A tyrosine sits among the leucines, alanines and prolines of a helical patch, the one aromatic side chain there apart from a histidine, offering both a flat ring and a hydroxyl. The patch belongs to our target, a SAM-dependent methyltransferase from Micrococcales, and facing it is a helical minibinder of 83 residues.

Target: MSGRRGTGAAFLRKHRDNGSVSTHPRPWFDVWHNALYGEAGFYRRDEGPAGHFATSAQGIPGVADVLAQAVLAYAERCDAEVVVDFACGRGELLEALARFADPSLELIGVDVVARPDAVSDRIAWVQSPGAAAVPDFDFLDGRRALVVAHEWLDVVPCTVAEADDDGVLRSVLVAHDGTESVGEPLTEPELDWVRRWWRPQHDTSDATSSPGPDAAETHLPGDRVEVGLTRDRAWSYLIENVSRHATPGSVLVGVDYGHTRATRPPLGTLTGFREGAECTPIPDGSCDVTAHVAVDSLDADHVTTQRAVMLDLFGEEPLEPVPLDLAHTAPPAYLQRLAVRSALAAAVSPGGLGAFFWWVREIR

Starting binder: MSARERAIIRFEENVADLRNLAYIFKLYLDYVKAGDDTPDNIEQLDLSEMLIYSFMDKIEASGLMNEEVRRLFEEVYELLRRR

The two are predicted to dock like this:
């Protein structure tokens, strides 16, 4: 839950715009949710019944099956009775879960959008308010659950900041057309978060330099920070609300693009996506708007990478070349092994999906 | 690993992808020629089609497949799929 939202939003008057979207520059934090989920928002555009947008895996065949099997491995470890896909989108991961899950395991999707017609009847659906908000989890009462939040936090609004000529971090304001400007200095809680978690990145040509805790390092003019405070709160809020209902031993798993203290990109990660391509982010509903997650600030028991998860689960044998003679002797097996190899290779790619973080939090 | 070693591995992987694409395409054509509507045949058609596009995308990203060849392949695919 964001404590900053009330002050920024209350300053703008809707009546001045005659029901139109305001063009006045506002902090990214204040416009982000409406850009995605508002009436003209990216996820609400009337493009037809099926939307032509692939999942975040860029529509890579078989990756949802690989992800589903890893999620089920976590569910088995905690002896889950139910798996919840929180912020499940159109349910692609849930359909994959349904293909592999024991029939007795309950599957529940939670998302801001209504249940798609094509989603299997096996899958229950709960509509949520979206973004950082959560539904009532009373359906978890007395149950051991695995709750997975796949690519959720990267669209939860955060403060985007840029350092001015004096190295002072200031909120980035954005107009409806995407034009950015420099706003007010960050609040003290935001600065406290930055001091702990997002230090200036050293020049890569000095690979031996260690972080100096008391060095007079400041952000360089033009450096960007995405303040993780509101995302840490959103994650803790999810934990808190699940904990009121699910039994101890239940587990939450987050999966997302991210970085840690050692790998913060100096210019941040805020970006837009339109028609499968990266673009300049604009808060007018014409593109998706995302920023990677600072995973090391989250309340988690442990953090790992998708590559490590998948290699631990599947081993390396499925990544070995498929024998060509199999194409002649057992064509269906040849095609199946190629498909599995292709999906796993994509899921573990060091420069791609394999770099996703998996963080785990147990309910006590 | 040296830059040269990385380039050799990348080249060998590209060659393997081209070889697999050729075999996948051949199997796709065999399933089309079989022409039956059994669930097994349909499954193999769907799987081989998915793999063809996946491998074409990988090979195109490596610079080994040009747009004209991709377009020709897609035209042949559409004609064969409709039969």
């Amino acid at each position: 839950m964001s404590g900053r939202r009330g002050t920024g939003a209350a300053f703008l008057r809707k009546h001045r715009d005659n029901g139109s979207v305001s063009t006045h520059p506002r902090p990214w934090f204040d416009v982000w949710h409406n850009a995605l989920y508002g009436e003209a928002g990216f996820y609400r555009r009337d493009e037809g019944p099926a939307g032509h947008f692939a999942t975040s895996a860029q529509g890579i065949p078989g990756v949802a099956d690989v992800l589903a099997q890893a999620v089920l491995a976590y569910a088995e470890r905690c002896d889950a009775e139910v798996v919840v896909d929180f912020a499940c989108g159109r349910g692609e991961l849930l359909e994959a879960l349904a293909r592999f899950a024991d029939p007795s395991l309950e599957l529940i999707g939670v998302d801001v959008v209504a249940r798609p017609d094509a989603v299997s009847d096996r899958i229950a659906w709960v509509q949520s308010p979206g973004a950082a908000a959560v539904p009532d989890f009373d359906f978890l009462d007395g149950r051991r659950a695995l709750v997975v939040a796949h690519e959720w936090l990267d669209v939860v609004p955060c403060t985007v900041a840029e350092a001015d000529d004096d190295g002072v971090l200031r909120s980035v304001l954005v107009a409806h057309d995407g034009t950015e400007s420099v706003g007010e200095p960050l609040t003290e809680p935001e600065l406290d978060w930055v001091r702990r978690w997002w230090r200036p990145q050293h020049d890569t040509s000095d690979a031996t330099s260690s972080p100096g805790p008391d060095a007079a390092e400041t952000h360089l003019p033009g450096d960007r920070v995405e303040v993780g405070l509101t995302r840490d709160r959103a994650w803790s809020y999810l934990i808190e609300n699940v904990s009121r209902h699910a039994t101890p031993g239940s587990v939450l798993v987050g999966v997302d693009y991210g970085h840690t203290r050692a790998t913060r990109p100096p210019l941040g990660t805020l970006t837009g996506f339109r028609e499968g391509a990266e673009c300049t982010p604009i808060p007018d509903g014409s593109c998706d708007v995302t920023a990677h997650v600072a995973v090391d600030s989250l309340d988690a028991d442990h953090v790992t990478t998708q590559r490590a998860v998948m290699l631990d689960l599947f081993g390396e044998e499925p990544l070995e070349p498929v024998p060509l003679d199999l194409a002649h002797t057992a064509p269906p097996a040849y095609l199946q092994r190629l498909a599995v190899r292709s999906a796993l290779a994509a899921a573990v790619s060091p420069g791609g999906l394999g770099a996703f973080f998996w963080w785990v939090r147990e309910i006590r | 690993m040296s830059a040269r070693e990385r380039a050799i591995i990348r080249f060998e992987e590209n060659v393997a992808d081209l070889r697999n694409l050729a075999y996948i395409f051949k199997l796709y054509l065999d399933y089309v020629k079989a022409g039956d509507d059994t669930p097994d045949n349909i499954e193999q058609l769907d799987l081989s089609e998915m793999l063809i596009y996946s491998f074409m995308d990988k090979i195109e990203a490596s610079g080994l497949m040009n747009e004209e060849v991709r377009r020709l392949f897609e035209e042949v695919y559409e004609l064969l799929r409709r039969r």

Every structure and outcome here is an in silico prediction, with binding judged by how a model scores the interface. Each round mutates the baseline, meaning the best design so far, and is compared with it.

What happens with p.Leu51Trp, given that Leu51, on the binder's second helix, rests against the target's Leu335, Leu338 and Ala339? The predicted effect is strongly negative, and the model can no longer place the binder with confidence. Tryptophan is hydrophobic too, but its rigid double ring probably needs more room than these three residues leave.

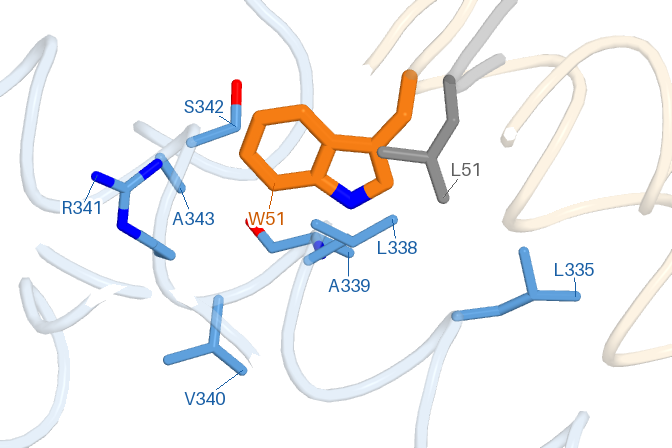
The mutation p.Leu51Trp, overlaid on the baseline pose near Leu335, Leu338 and Ala339, with the old side chain gray, the new one orange and target residues blue. Here and below, any dashes link polar atoms that lie close in one sampled model; the text counts only contacts that most of the models share.

Binder Asn20, on the first helix, hydrogen-bonds to the target's tyrosine, Tyr334, and touches Leu338, so how does p.Asn20Val fare? It is far inferior by the score, with no reliable docking. Valine has no polar group to continue the hydrogen bond, which is a likely cause, and its branching close to the backbone also suits a helix only modestly.

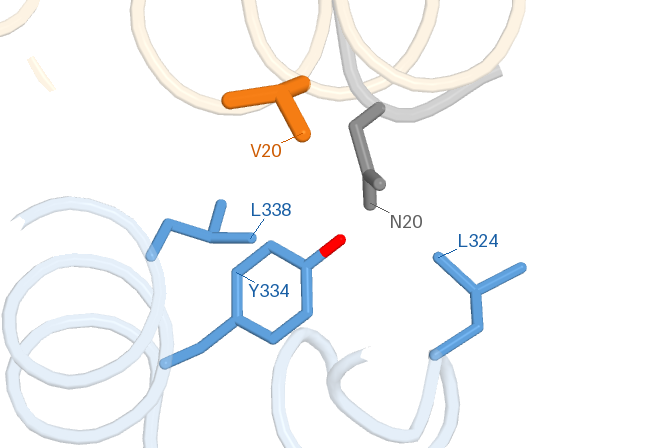
Binder p.Asn20Val with the target's Leu324, Tyr334 and Leu338.

What of p.Arg19Tyr, one position earlier, where the binder's arginine lies against target Leu324? Here the predicted effect is large and negative, and the binder's position becomes uncertain. Arginine can lay its flexible carbon chain along a leucine while keeping its charge in water, an arrangement that a stiff ring may be unable to copy.

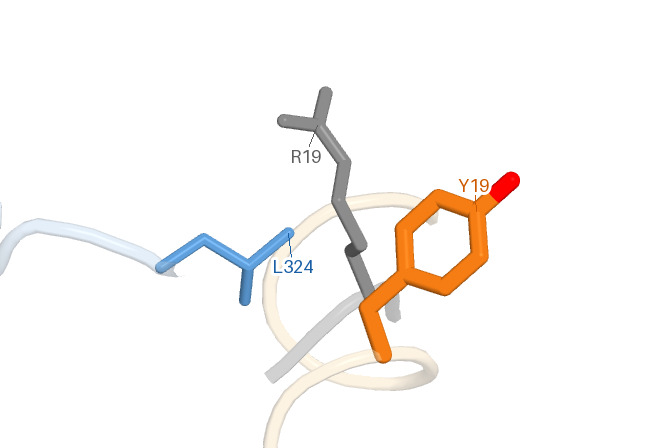
The mutation p.Arg19Tyr, superimposed on the baseline pose beside target Leu324.

And how does p.Arg19Lys do at that same contact with Leu324? The variant is inferior by the score, though less severely than with tyrosine. Lysine still touches Leu324, so the contacts do not explain the drop. Taken together, the two substitutions suggest that a long, flexible, positive side chain helps in this pose, and that arginine's reach or flat tip adds something more.

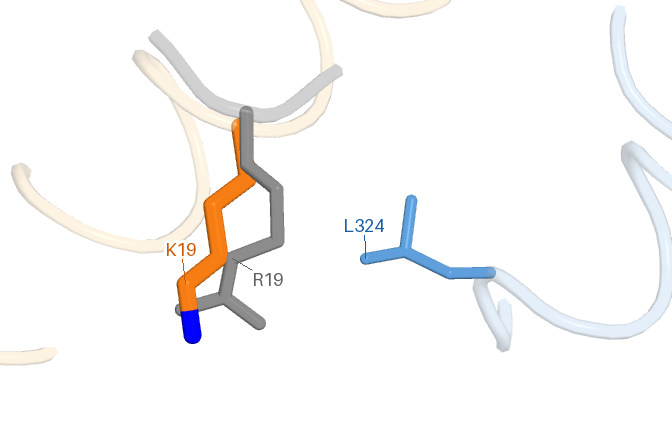
Binder p.Arg19Lys next to the target's Leu324.

Does p.Ala3Glu matter, near the start of the first helix, where the binder's alanine has no lasting contact with the target? The predicted effect is neutral. Glutamate makes no steady contact either, and presumably just faces solvent. The starting design remains the baseline.

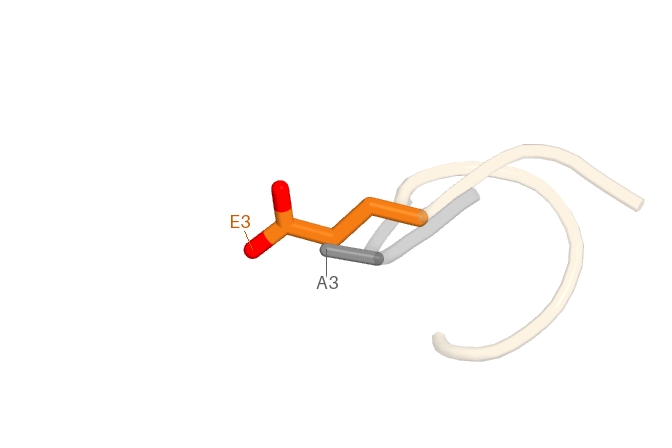
The binder around p.Ala3Glu, with no target residue near enough to draw.

What should we expect from p.Glu75Arg, a charge reversal on the binder's third helix, at a residue that is also clear of the target? The predicted effect is positive, and this variant becomes the baseline. Arg75 has no steady contact with the target, so nothing at the interface accounts for the gain. A change in overall charge or in the binder's own stability is possible, but that is conjecture.

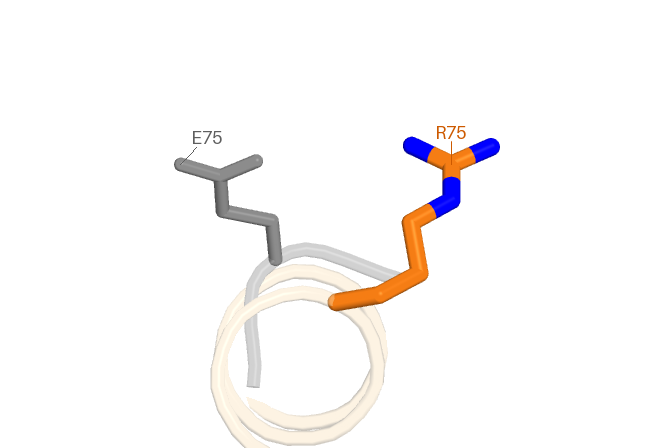
The mutation p.Glu75Arg, with the old binder overlaid on the new pose and no target residue within drawing range.

Binder Leu27, on the first helix, nestles against the target's Pro331, Tyr334 and Leu335; what does p.Leu27Phe do there? By the score it is much inferior, and no dependable pose emerges. As at position 51, an aromatic ring has replaced a leucine among three close neighbors. The likely lesson is that shape matters here as much as hydrophobicity.

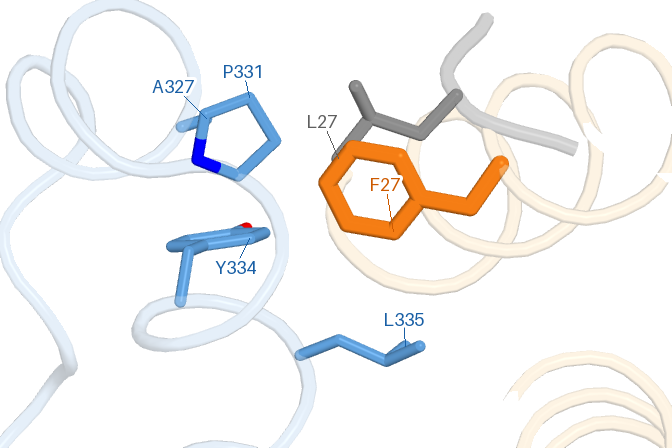
Binder p.Leu27Phe with target residues Ala327, Pro331, Tyr334 and Leu335.

How about p.Asn20Leu, at the binder asparagine that still hydrogen-bonds to target Tyr334 in the baseline? The predicted effect is sharply negative, leaving the model unsure where the binder sits. Leucine is comfortable in a helix and roughly resembles asparagine in shape, so valine's branching is unlikely to be the whole story. Both replacements lack the amide, which points to a need for a polar partner for the tyrosine's hydroxyl.

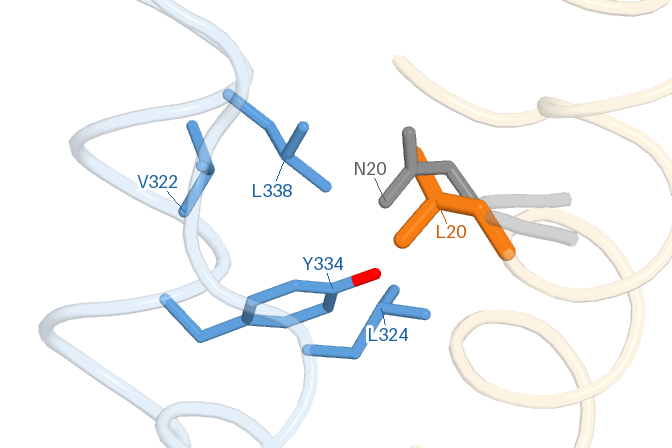
The mutation p.Asn20Leu, placed on the baseline pose near the target's Leu324, Tyr334 and Leu338.

What follows when p.Tyr23Phe removes the hydroxyl from a binder ring that lies against the target's Leu324, Ala327 and Tyr334? The score is essentially unchanged. Phenylalanine keeps all three contacts and adds His328. Elsewhere, binder Asn20 picks up contact with Leu338, while binder Ser54 loses its hydrogen bond to Ser342. The ring appears to do the work at this position, with little owed to the hydroxyl. The baseline keeps its tyrosine.

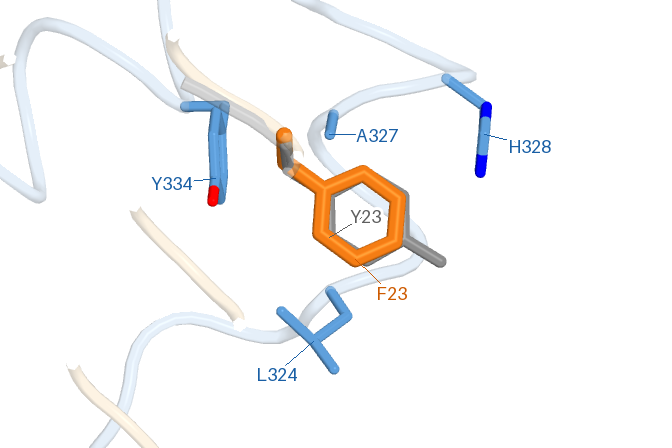
Binder p.Tyr23Phe with the target's Leu324, Ala327, His328 and Tyr334.

On the binder's second helix, Phe55 only grazes target Leu338, so what comes of p.Phe55Asn? This variant is superior by the score and takes over as the baseline, with Arg75 carried along. Asn55 has no steady contact with the target, but the whole binder shifts. Its Glu13 now touches Pro321 and forms a salt bridge with Arg341, and its Ala16 meets Leu324. In exchange, binder Arg19 and Tyr23 leave Leu324, and Tyr23 also leaves Ala327. Removing a bulky, poorly used ring may let the binder settle differently, so that the benefit arises well away from the mutation.

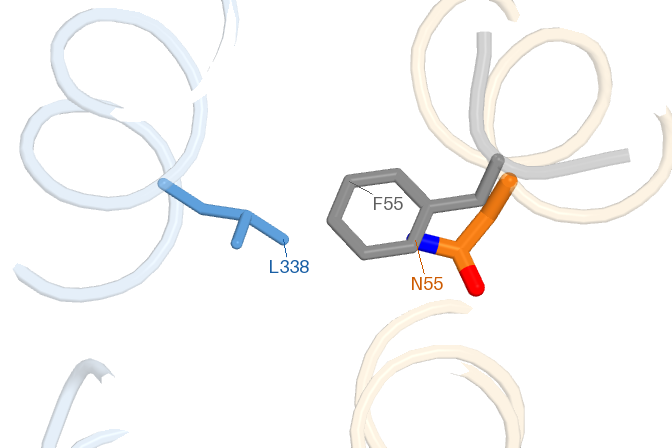
Binder p.Phe55Asn beside target Leu338.

What does one extra methylene do in p.Asp40Glu, at a second-helix binder residue with no regular target contact? The predicted effect is negative. Glu40 does not engage the target either, yet the pose moves again. Binder Glu13 loses Pro321 and the salt bridge to Arg341, and Ala16 loses Leu324, while Arg19 returns to Leu324 and Tyr23 lies against Ala327 and Tyr334. This largely undoes the previous shift, supporting the idea that the shift was the source of that gain. Why so small a change moves the binder is unclear.

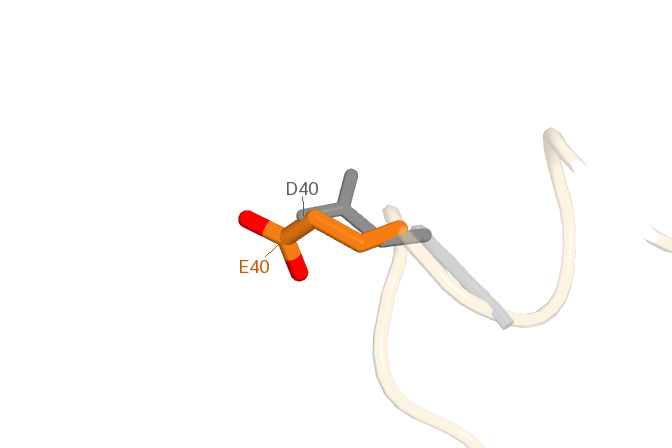
The binder around p.Asp40Glu, where no target residue is close enough to show.

In the baseline, Asp17 on the binder's first helix hydrogen-bonds to target Tyr334 and touches Leu338; what is the result of p.Asp17Asn? The two designs are about level by the score. Asparagine preserves both interactions, which suggests that a short hydrogen-bonding side chain is enough and the negative charge is dispensable. Asp17 stays in the baseline.

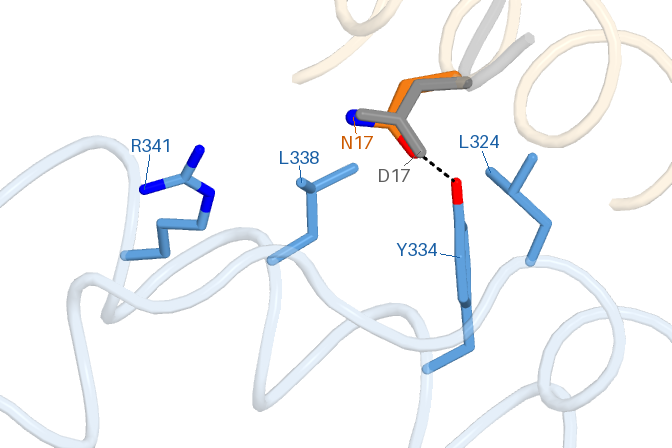
Binder p.Asp17Asn with the target's Leu324, Tyr334, Leu338 and Arg341.

How does the interface respond to p.Ile24Arg, where the binder's isoleucine is surrounded by the target's Ala327, Pro331, Tyr334 and Leu335? The predicted effect is heavily negative, and the model finds no convincing arrangement for the pair. These neighbors form a largely nonpolar surface, and arginine would probably have to bury a long, charged side chain there with no acidic partner.

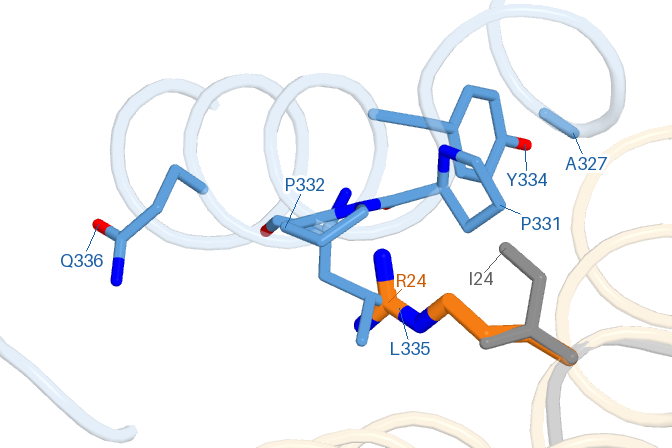
The mutation p.Ile24Arg, overlaid on the baseline pose near the target's Ala327, Pro331, Tyr334 and Leu335.

What about p.Arg10Gln, which removes a positive charge from a first-helix binder residue that has no consistent target contact? It makes no appreciable difference to the score. Glutamine just brushes target Arg341, apparently too lightly to matter, and the baseline is retained.

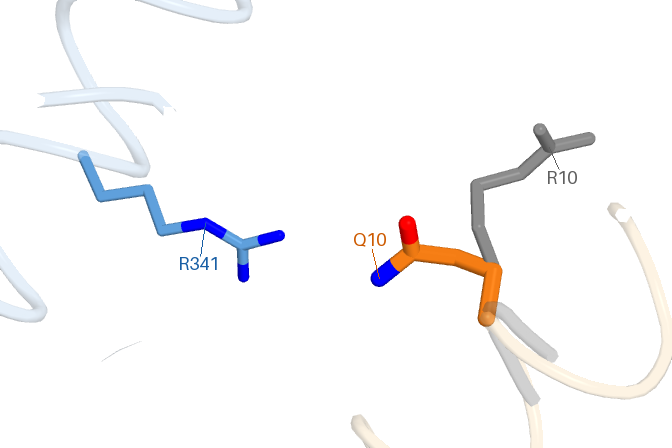
Binder p.Arg10Gln near the target's Arg341.

Binder Glu13 lies against target Pro321 and pairs with Arg341, so where does p.Glu13Tyr leave us? It leaves us with a design that is inferior by the score. Tyr13 makes no steady contact, and the binder adopts a different pose. A ring could in principle stack on proline or arginine, but it cannot form a salt bridge, and that charge pair probably helps hold the baseline in position.

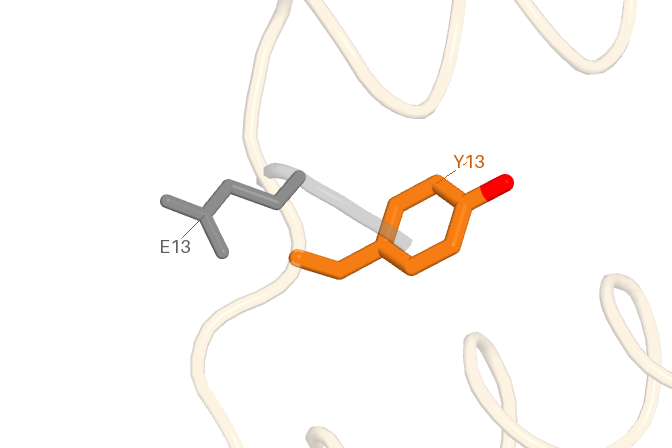
The mutation p.Glu13Tyr, with the old binder overlaid on the new pose and no target residue close enough to draw.

The best design overall is therefore p.Phe55Asn+p.Glu75Arg. It is superior to the start by the score, and its interface is predicted with confidence, although neither new side chain steadily touches the target.

Final binder: MSARERAIIRFEENVADLRNLAYIFKLYLDYVKAGDDTPDNIEQLDLSEMLIYSNMDKIEASGLMNEEVRRLFERVYELLRRR

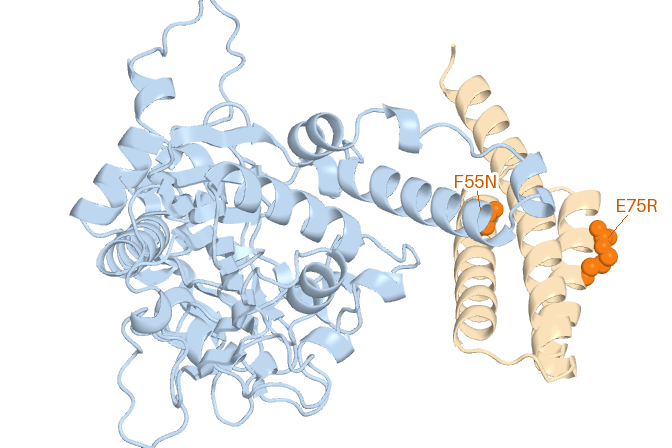
The whole final complex, with the target pale blue, the binder pale orange and the side chains that differ from the start as orange spheres.

So what does this target want? The predictions favor aliphatic side chains over its hydrophobic center: binder Ile24 against Ala327, Pro331, Tyr334 and Leu335, and binder Leu51 against Leu335, Leu338 and Ala339. They favor short polar partners for target Tyr334, with aspartate or asparagine at binder position 17 and asparagine at 20, where the final pose adds a hydrogen bond to the backbone of Leu324. At the edge, they favor glutamate at binder position 13, facing Arg341. Binder Leu21, Gln44, Leu47, Ser48 and Met50 add packing, and Lys58 hydrogen-bonds to Ser342, but none of these was varied.

The predictions argue against larger aromatic side chains at binder positions 27 and 51, arginine at 24, nonpolar replacements at 20 and tyrosine at 13, and they prefer asparagine to phenylalanine at 55. The preferences for Arg19 and Leu27, like the tolerance of phenylalanine at 23, come from before the pose shifted and may not carry over. Positions outside the interface deserve care too, since the model prefers Asp40 and Arg75 even though neither has a steady hold on the target.